User: The target is a CBS domain protein from Bacillales incertae sedis.

Target sequence: MQVQEIMAKRVISVKHDDTVRTAAQRMRDHEIGALPVLDAHDRLAGILTDRDIVRRVVAEGKPDTTAVKEVMTPNPVTVSPTDDVRFVAKQMSEKQIRRLPVVDGGRVVGMVAVKDLADHAETLKYTDTVIREVSEDYAEHRQEVH

Starting binder: MTFKEIFEQGQKKLEEAAKKAKSKEEFAEMAKKLIEELAEEFKKEMGVPDGEKLKPNPPDGGPLTPLEQLIVFQLALEYVFEQLFEAL

In silico complex, binder last:
Amino acid sequence: MQVQEIMAKRVISVKHDDTVRTAAQRMRDHEIGALPVLDAHDRLAGILTDRDIVRRVVAEGKPDTTAVKEVMTPNPVTVSPTDDVRFVAKQMSEKQIRRLPVVDGGRVVGMVAVKDLADHAETLKYTDTVIREVSEDYAEHRQEVH
Amino acid sequence: MTFKEIFEQGQKKLEEAAKKAKSKEEFAEMAKKLIEELAEEFKKEMGVPDGEKLKPNPPDGGPLTPLEQLIVFQLALEYVFEQLFEAL
Repeated sequence: MQVQEIMAKRVISVKHDDTVRTAAQRMRDHEIGALPVLDAHDRLAGILTDRDIVRRVVAEGKPDTTAVKEVMTPNPVTVSPTDDVRFVAKQMSEKQIRRLPVVDGGRVVGMVAVKDLADHAETLKYTDTVIREVSEDYAEHRQEVH
Repeated sequence: MTFKEIFEQGQKKLEEAAKKAKSKEEFAEMAKKLIEELAEEFKKEMGVPDGEKLKPNPPDGGPLTPLEQLIVFQLALEYVFEQLFEAL
């Protein structure tokens, strides 16, 4: 199963020169906690989270007119739309990241989260698929012999 | 114990099982048991309550919860199994 099969394809983002106020409004209005940040050419420049706003803006006494580029995480971890979902699970676990931008040709084409993986967890167990196929084969052979 | 330590242990055990297994079928059965055992060990060590469900909108930017970590840990081991299984 590939990331593009389970990812959120409607990506809500901000520009690097937008204000933190604009970013917070989009997080509120779309009920999301992370926004990809795009440069002037609509390429991925960073990621901004609700926790970044709390820690890097509000806690630091910065105004809500602060530019997103000043407080974003630059060069974020990303995945490809054709990546295996279980490989993405490994990346999320190793890096302790709940949500990743899906990037194709430098452009954000989706977002994938741990919840998206959890919603498909049973179908992602490859061991069960292989064992089920073998068990059916054994049952057929045993009936034929006897 | 950290994710890296538990995952590396699991990866080594899966690699050993691939070498010991007499068939791809036997390897799959060994791997399923191993992944389930490692998941139970992780669940006990991290204190994941039985029947806990993911929250719909957890804060972003924070560390994964124990339940989130368990889910991605099991899927990461399924990925290692697939890579080893396809190489046989």

All structures and outcomes here are model predictions, not experimental measurements.

The first trial is K32R. In helix 2, binder Lys32 touches target Thr127 and Ile131 and forms a salt bridge with Asp128. Does the edit improve the predicted fit?

Reply: No, predicted binding is about the same, so the starting design stays as the template. Arg32 keeps the packing but loses the salt bridge, which suggests that this ion pair contributes little.

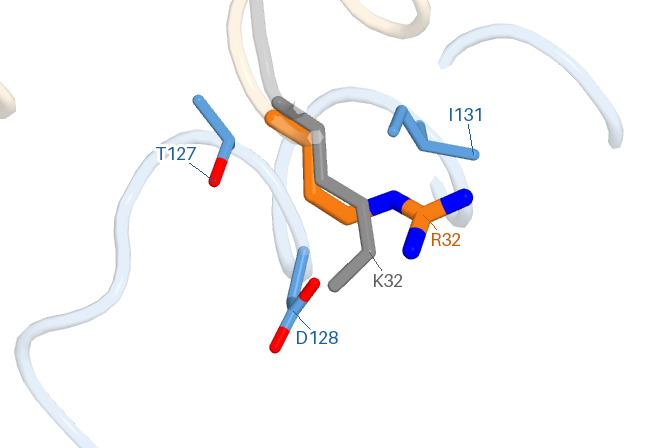
K32R near target Thr127, Asp128 and Ile131, with the old side chain gray, the new one orange and target residues blue. The close-ups each come from a single predicted structure, whose polar contacts are dashed; the text counts only contacts that most of the models share.

User: Binder Pro63, in the loop, hydrogen-bonds through its backbone to target Arg98. Does P63L hurt predicted binding?

Reply: Yes, it does, and the edit is dropped. Leu63 keeps that bond and adds contact with target Gln96, so the contacts don't explain the loss. Proline's rigidity may help shape the loop.

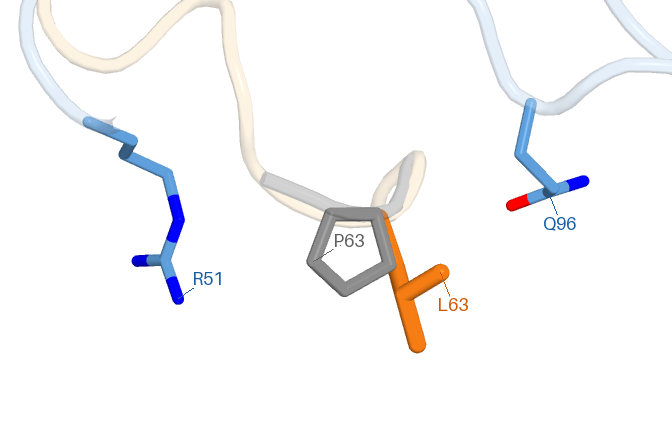
P63L with target Arg51 and Gln96.

User: In helix 3, binder Glu82 pairs with target Arg86 and touches Tyr126, but lies near the like-charged Asp84. Does E82M strengthen modelled binding?

Reply: Yes, modelled binding strengthens, and E82M enters the template. Met82 rests against target Asp84 and Tyr126. Removing the repulsion while keeping a long, flexible side chain probably outweighs the lost salt bridge.

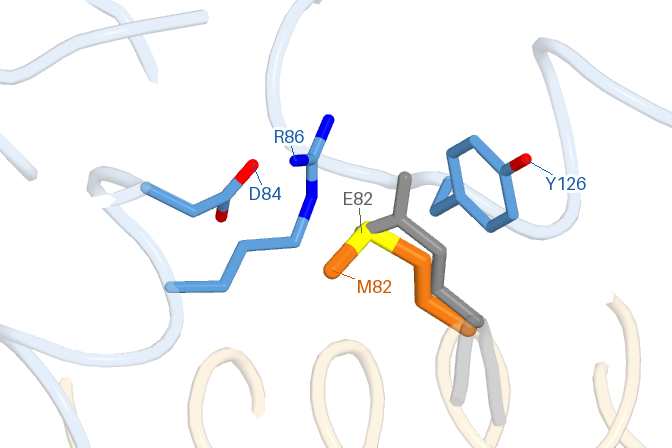
E82M with target Asp84, Arg86 and Tyr126.

User: Also in helix 3, binder Val72 touches target Ala89, Met92, Ser93 and Val114, while Tyr79 lies against target Arg86, Phe87 and Lys90. Does V72I/Y79D cost any predicted binding?

Reply: Yes, a great deal, so the template stands. Ile72 reaches only target Met92 and Ser93, Asp79 only Arg86, and the binder's other contacts with Lys90 disappear. Losing the broad aromatic ring is a plausible cause, though either edit could be responsible.

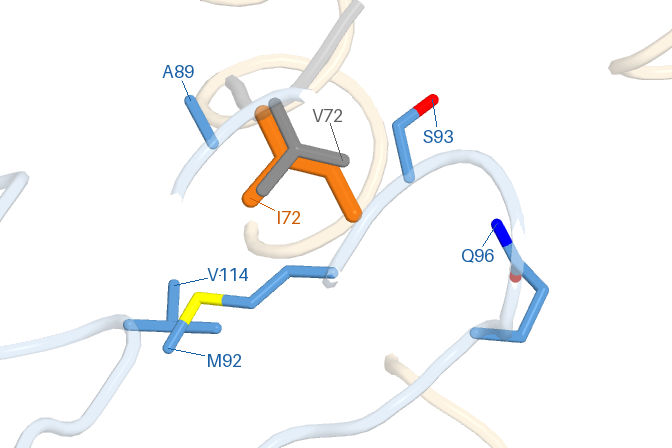
V72I with target Ala89, Met92, Ser93, Gln96 and Val114.

User: In the current template, neither Phe3 in helix 1 nor Met46 in helix 2 contacts the target consistently. Evaluate the effect of F3Y/M46K on predicted affinity.

Reply: Predicted affinity increases, and both edits carry forward. Tyr3 hydrogen-bonds to target Ser93 and lies against it and Gln96, while Lys46 makes no lasting contact. The hydroxyl may anchor the ring on this polar patch, but the trial doesn't separate the edits.

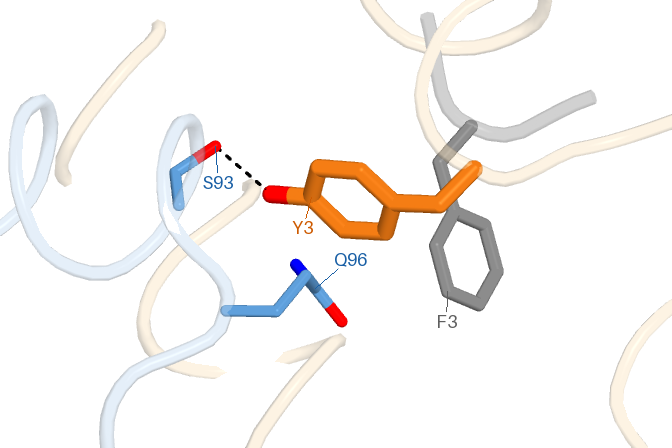
F3Y with target Ser93 and Gln96.

User: Binder Ala76, in helix 3, sits against target Lys90. Does A76R improve complementarity in the model?

Reply: No, predicted binding worsens sharply, and Ala76 stays. Arg76 still touches target Lys90 and adds a hydrogen bond to Ser93 and a salt bridge with Glu94. However, binder Tyr3 loses target Gln96 and binder Val72 loses target Met92. The bulky arginine probably disturbs its neighbours' packing.

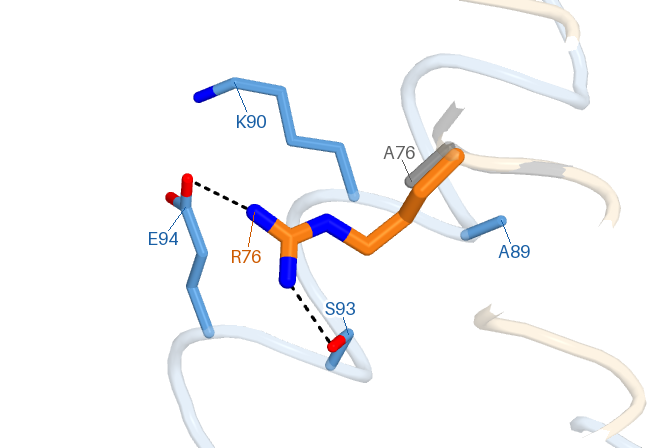
A76R with target Ala89, Lys90, Ser93 and Glu94.

User: Binder Pro49, in the loop, has no regular target contact, while Leu75 in helix 3 meets target Ala89, Leu117 and Leu124. Does P49K/L75G hurt computed binding?

Reply: No, computed binding improves, and this becomes the template. Lys49 makes no stable contact, and Gly75 only grazes target Arg86, Ala89 and Leu124. Meanwhile, binder Glu78 gains target Leu124 and binder Phe7 regains target Lys90. Removing bulk might let the helix settle better, although neither edit is tested alone.

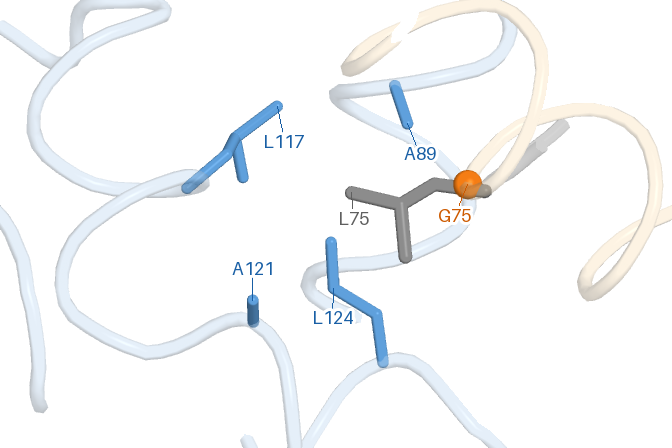
L75G with target Ala89, Leu117, Ala121 and Leu124.

User: The binder's loop residue Leu64 lies along target Gln96, Ile97 and Arg98. Its Glu68, in helix 3, forms a salt bridge with that arginine and touches target Val114. Does L64Y/E68Y strengthen predicted binding?

Reply: No, it is predicted to be much weaker, and both edits are discarded. The tyrosines touch the same target residues, and Tyr64 adds a hydrogen bond to Ile97's backbone. But the salt bridge is gone, as is binder Asp60's backbone bond to target Asp50. Lost charge pairing and crowding could both contribute.

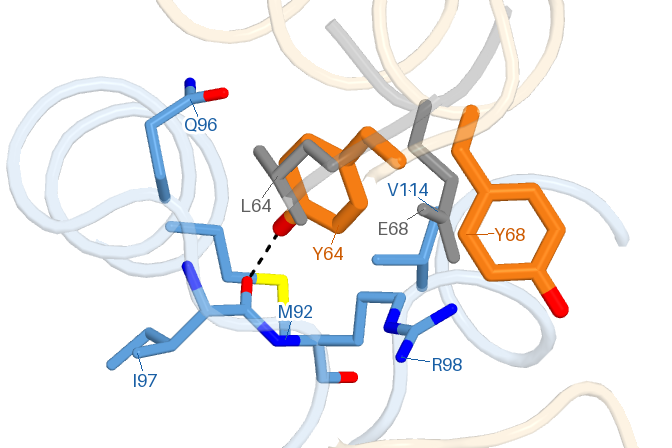
L64Y/E68Y with target Met92, Gln96, Ile97, Arg98 and Val114.

User: Binder Glu68 pairs with target Arg98, and binder Glu86, late in helix 3, hydrogen-bonds to target Tyr126. Does E68V/E86V cost anything in the prediction?

Reply: Yes, predicted binding falls steeply, and the template is kept. The variant has no reliable placement on the target, so its contacts can't be read. Valine can make neither polar interaction, which may explain the loss.

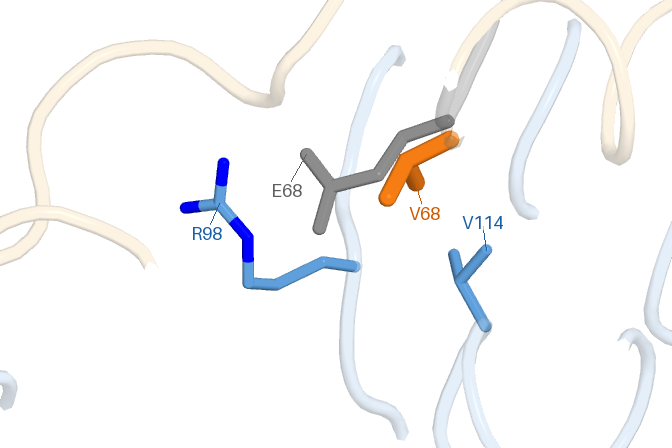
E68V overlaid on the template's pose, with target Arg98 and Val114.

User: Binder Tyr3 bonds to target Ser93 and touches Gln96, and Leu54 in the binder's loop touches target Lys115. Evaluate the effect of Y3F/L54F on expected affinity.

Reply: Expected affinity decreases, so neither is kept. Phe54 extends its contacts to target Val114 and Ala118, while Phe3 touches only Ser93, without a hydrogen bond. That fits a useful role for the hydroxyl, though Phe54 may share the blame.

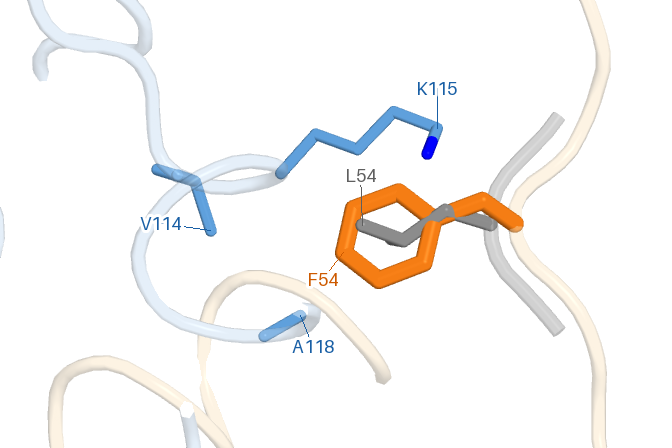
L54F with target Val114, Lys115 and Ala118.

User: Binder Ile6 and Gly10, in helix 1, have no persistent target contacts. Does I6M/G10A improve the modelled interface?

Reply: No, predicted binding is essentially unchanged, as is the template. Neither new residue engages the target, which probably explains the lack of effect.

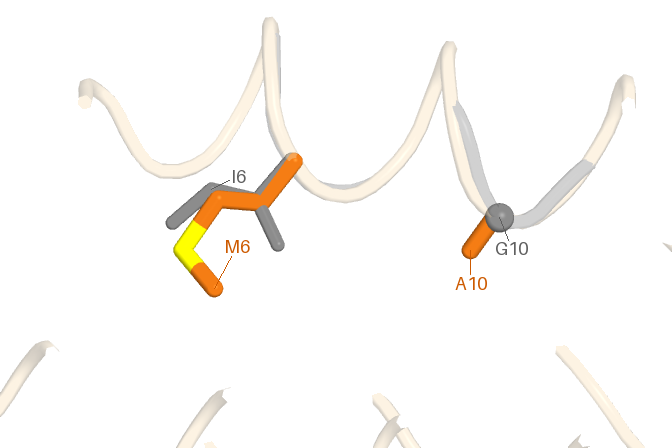
I6M/G10A, with no target residue close enough to draw.

User: Binder Phe85, in helix 3, rests on target Val130. Does F85Y hurt predicted binding?

Reply: No, it stays about level, and the template keeps Phe85. Tyr85 makes the same contact, and its hydroxyl finds no target partner, so the ring seems to do the work.

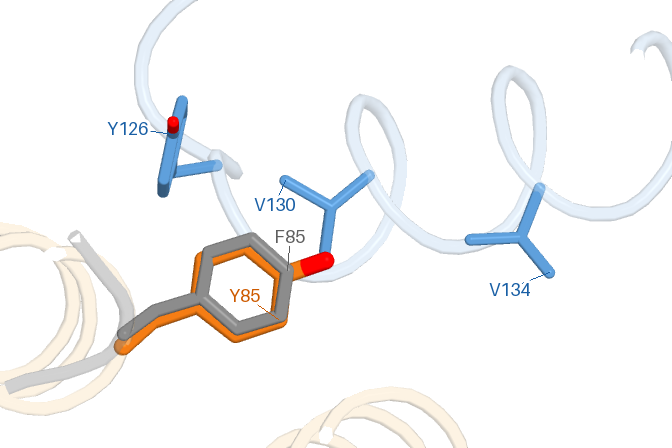
F85Y with target Tyr126, Val130 and Val134.

User: Binder Glu78, in helix 3, hydrogen-bonds to target Thr127 and the backbones of Tyr126 and Thr127, and touches Arg86, Leu124 and Lys125. Binder Tyr79 covers target Arg86, Phe87 and Lys90. Does E78A/Y79D strengthen computed binding?

Reply: No, computed binding gets far weaker, and the pair is dropped. Ala78 touches only target Arg86, which Asp79 merely brushes. A hydrogen-bond network and an aromatic contact vanish together. Both trials containing Y79D fare badly, but neither isolates it.

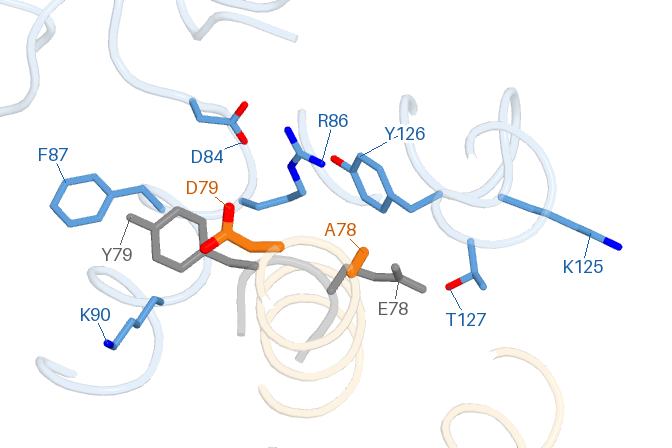
E78A/Y79D with target Asp84, Arg86, Phe87, Lys90, Lys125, Tyr126 and Thr127.

User: Binder Leu64 spans target Gln96, Ile97 and Arg98. Does L64E cost any modelled binding?

Reply: Yes, the modelled loss is large, so Leu64 stays. Glu64 touches only target Gln96 and forms no salt bridge with Arg98. Binder Asp60 also loses its contact with target Thr49 and its bond to Asp50. Leucine's nonpolar packing probably holds this loop in position.

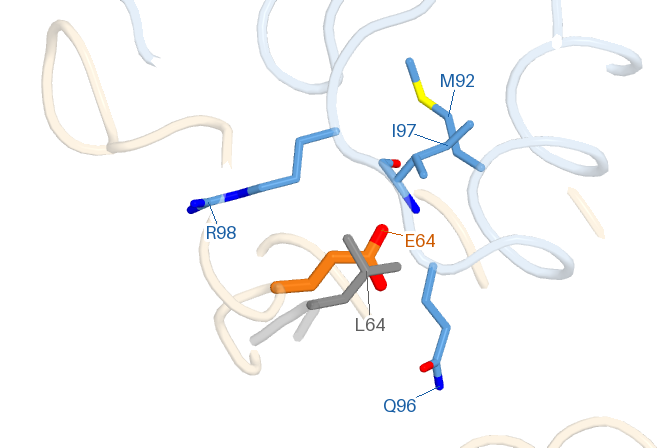
L64E with target Met92, Gln96, Ile97 and Arg98.

User: Binder Lys32 and Glu68 form salt bridges with target Asp128 and Arg98, respectively. Evaluate the effect of K32R/E68Y on predicted affinity.

Reply: Predicted affinity drops sharply, and the template stands. Both new residues keep the packing but lose the salt bridges. Since K32R alone makes little difference in the starting design, E68Y is the likelier cause, suggesting that target Arg98 needs an acidic partner here.

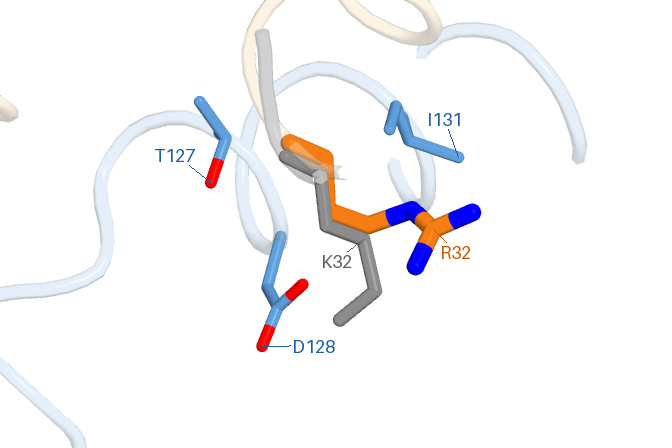
K32R with target Thr127, Asp128 and Ile131.

User: Binder Leu64 packs along target Gln96 to Arg98, while binder Gly75 only skims target Arg86, Ala89 and Leu124. Does L64H/G75I improve the predicted complementarity?

Reply: No, predicted binding is far worse, and neither edit is retained. His64 makes backbone-mediated hydrogen bonds with target Gln96 and Ile97 and gains Met92, but leaves Arg98. Ile75 presses on target Arg86, Ala89, Leu117 and Leu124, while binder Asp60 ends up near the like-charged target Asp50. A shifted loop, renewed bulk at position 75, or both could be responsible.

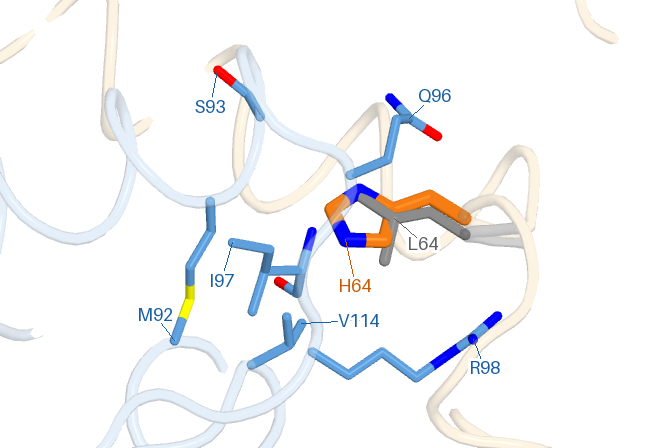
L64H with target Met92, Ser93, Gln96, Ile97, Arg98 and Val114.

User: Binder Phe7, in helix 1, touches target Lys90, and binder Val72 sits among target Met92, Ser93 and Val114. Does F7E/V72K hurt expected binding?

Reply: Yes, heavily, so both are set aside. Glu7 pairs with target Lys90 and bonds to Ser93, but approaches the like-charged Glu94. Lys72 keeps valine's contacts and bonds to target Ile97's backbone. Binder Tyr3 loses all its target contacts, so the new polar bonds apparently cannot compensate for disrupted packing.

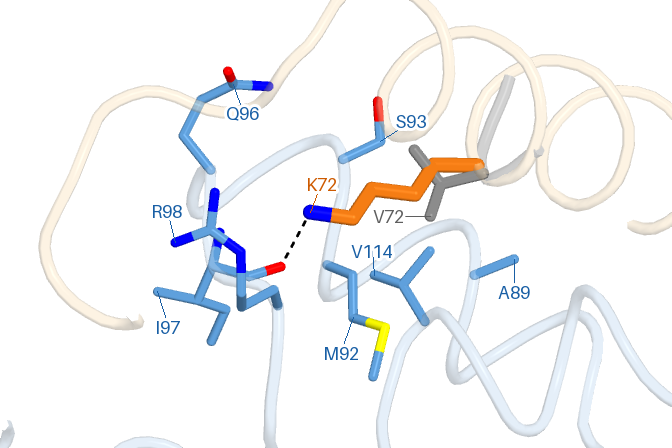
V72K with target Ala89, Met92, Ser93, Gln96, Ile97, Arg98 and Val114.

User: In helix 3, binder Gln69 hydrogen-bonds to target Gln96, and binder Glu86 to target Tyr126. Does Q69T/E86I strengthen predicted binding?

Reply: No, predicted binding weakens, and the template remains. Thr69 and Ile86 scarcely reach those partners, and both bonds are lost. Threonine is probably too short and isoleucine has no polar tip, but their separate effects are unknown.

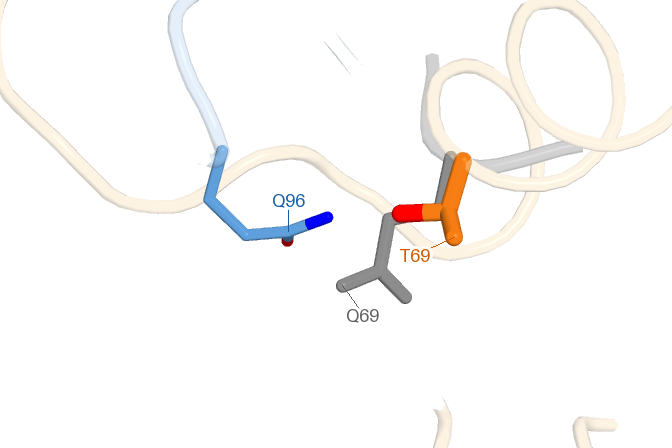
Q69T with target Gln96.

User: Binder Tyr3 hydrogen-bonds to target Ser93 and lies against it and Gln96. Does Y3K cost any computed binding?

Reply: Yes, some computed binding is lost, so Tyr3 stays. Lys3 bonds to target Gln96, displacing no lost packing with any of its own, and binder Gln69 loses its bond to that residue. With the phenylalanine variants, this suggests that both ring and hydroxyl are useful.

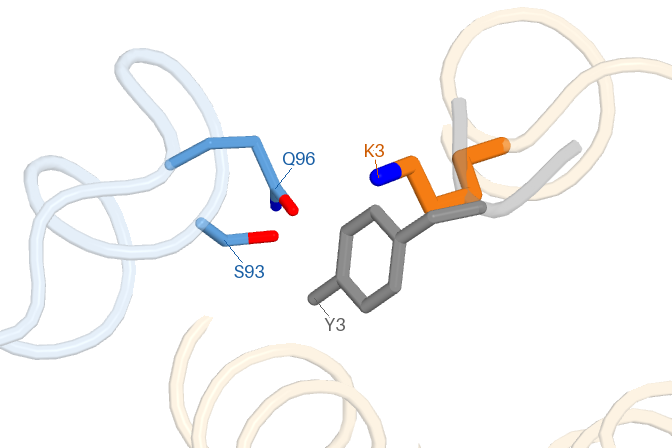
Y3K with target Ser93 and Gln96.

User: Which design is best overall, and what does this target want from a binder?

Reply: The best carries F3Y/M46K/P49K/L75G/E82M. It is predicted to bind far better than the starting design, with a confidently modelled interface.

Final binder: MTYKEIFEQGQKKLEEAAKKAKSKEEFAEMAKKLIEELAEEFKKEKGVKDGEKLKPNPPDGGPLTPLEQLIVFQGALEYVFMQLFEAL

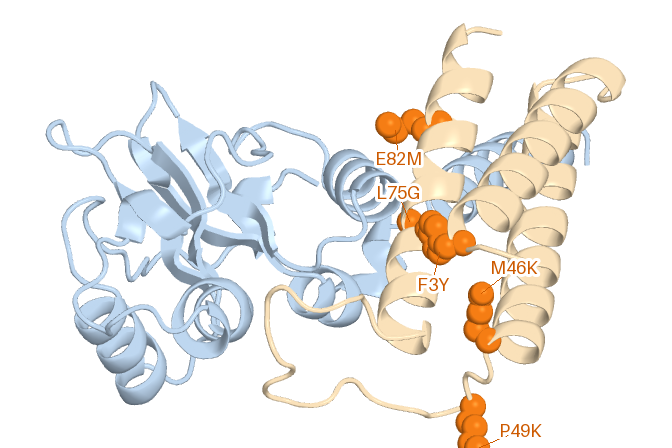
The whole final complex, with the target pale blue, the binder pale orange and side chains that differ from the start as orange spheres.

The predictions favor surrounding target Arg98 with an acidic binder Glu68, a nonpolar Leu64 and a loop that keeps Pro63. That loop also places Asp60 against target Arg99, though Asp60 itself is untested. Along target Lys90 to Gln96, they favor Tyr3 and a small Ala76. Near target Asp84, they prefer neutral methionine to glutamate at binder position 82.

Evidence from paired edits is less certain, but supports aromatic Phe7 and Tyr79, compact Val72, little bulk at 75, and hydrogen-bonding Gln69, Glu78 and Glu86. Binder positions 6, 10, 32 and 85 tolerate the conservative changes tried. The predictions argue against removing the charge at 68, introducing an acid at 64, and trading snug packing for large or charged side chains, even when these add hydrogen bonds or salt bridges.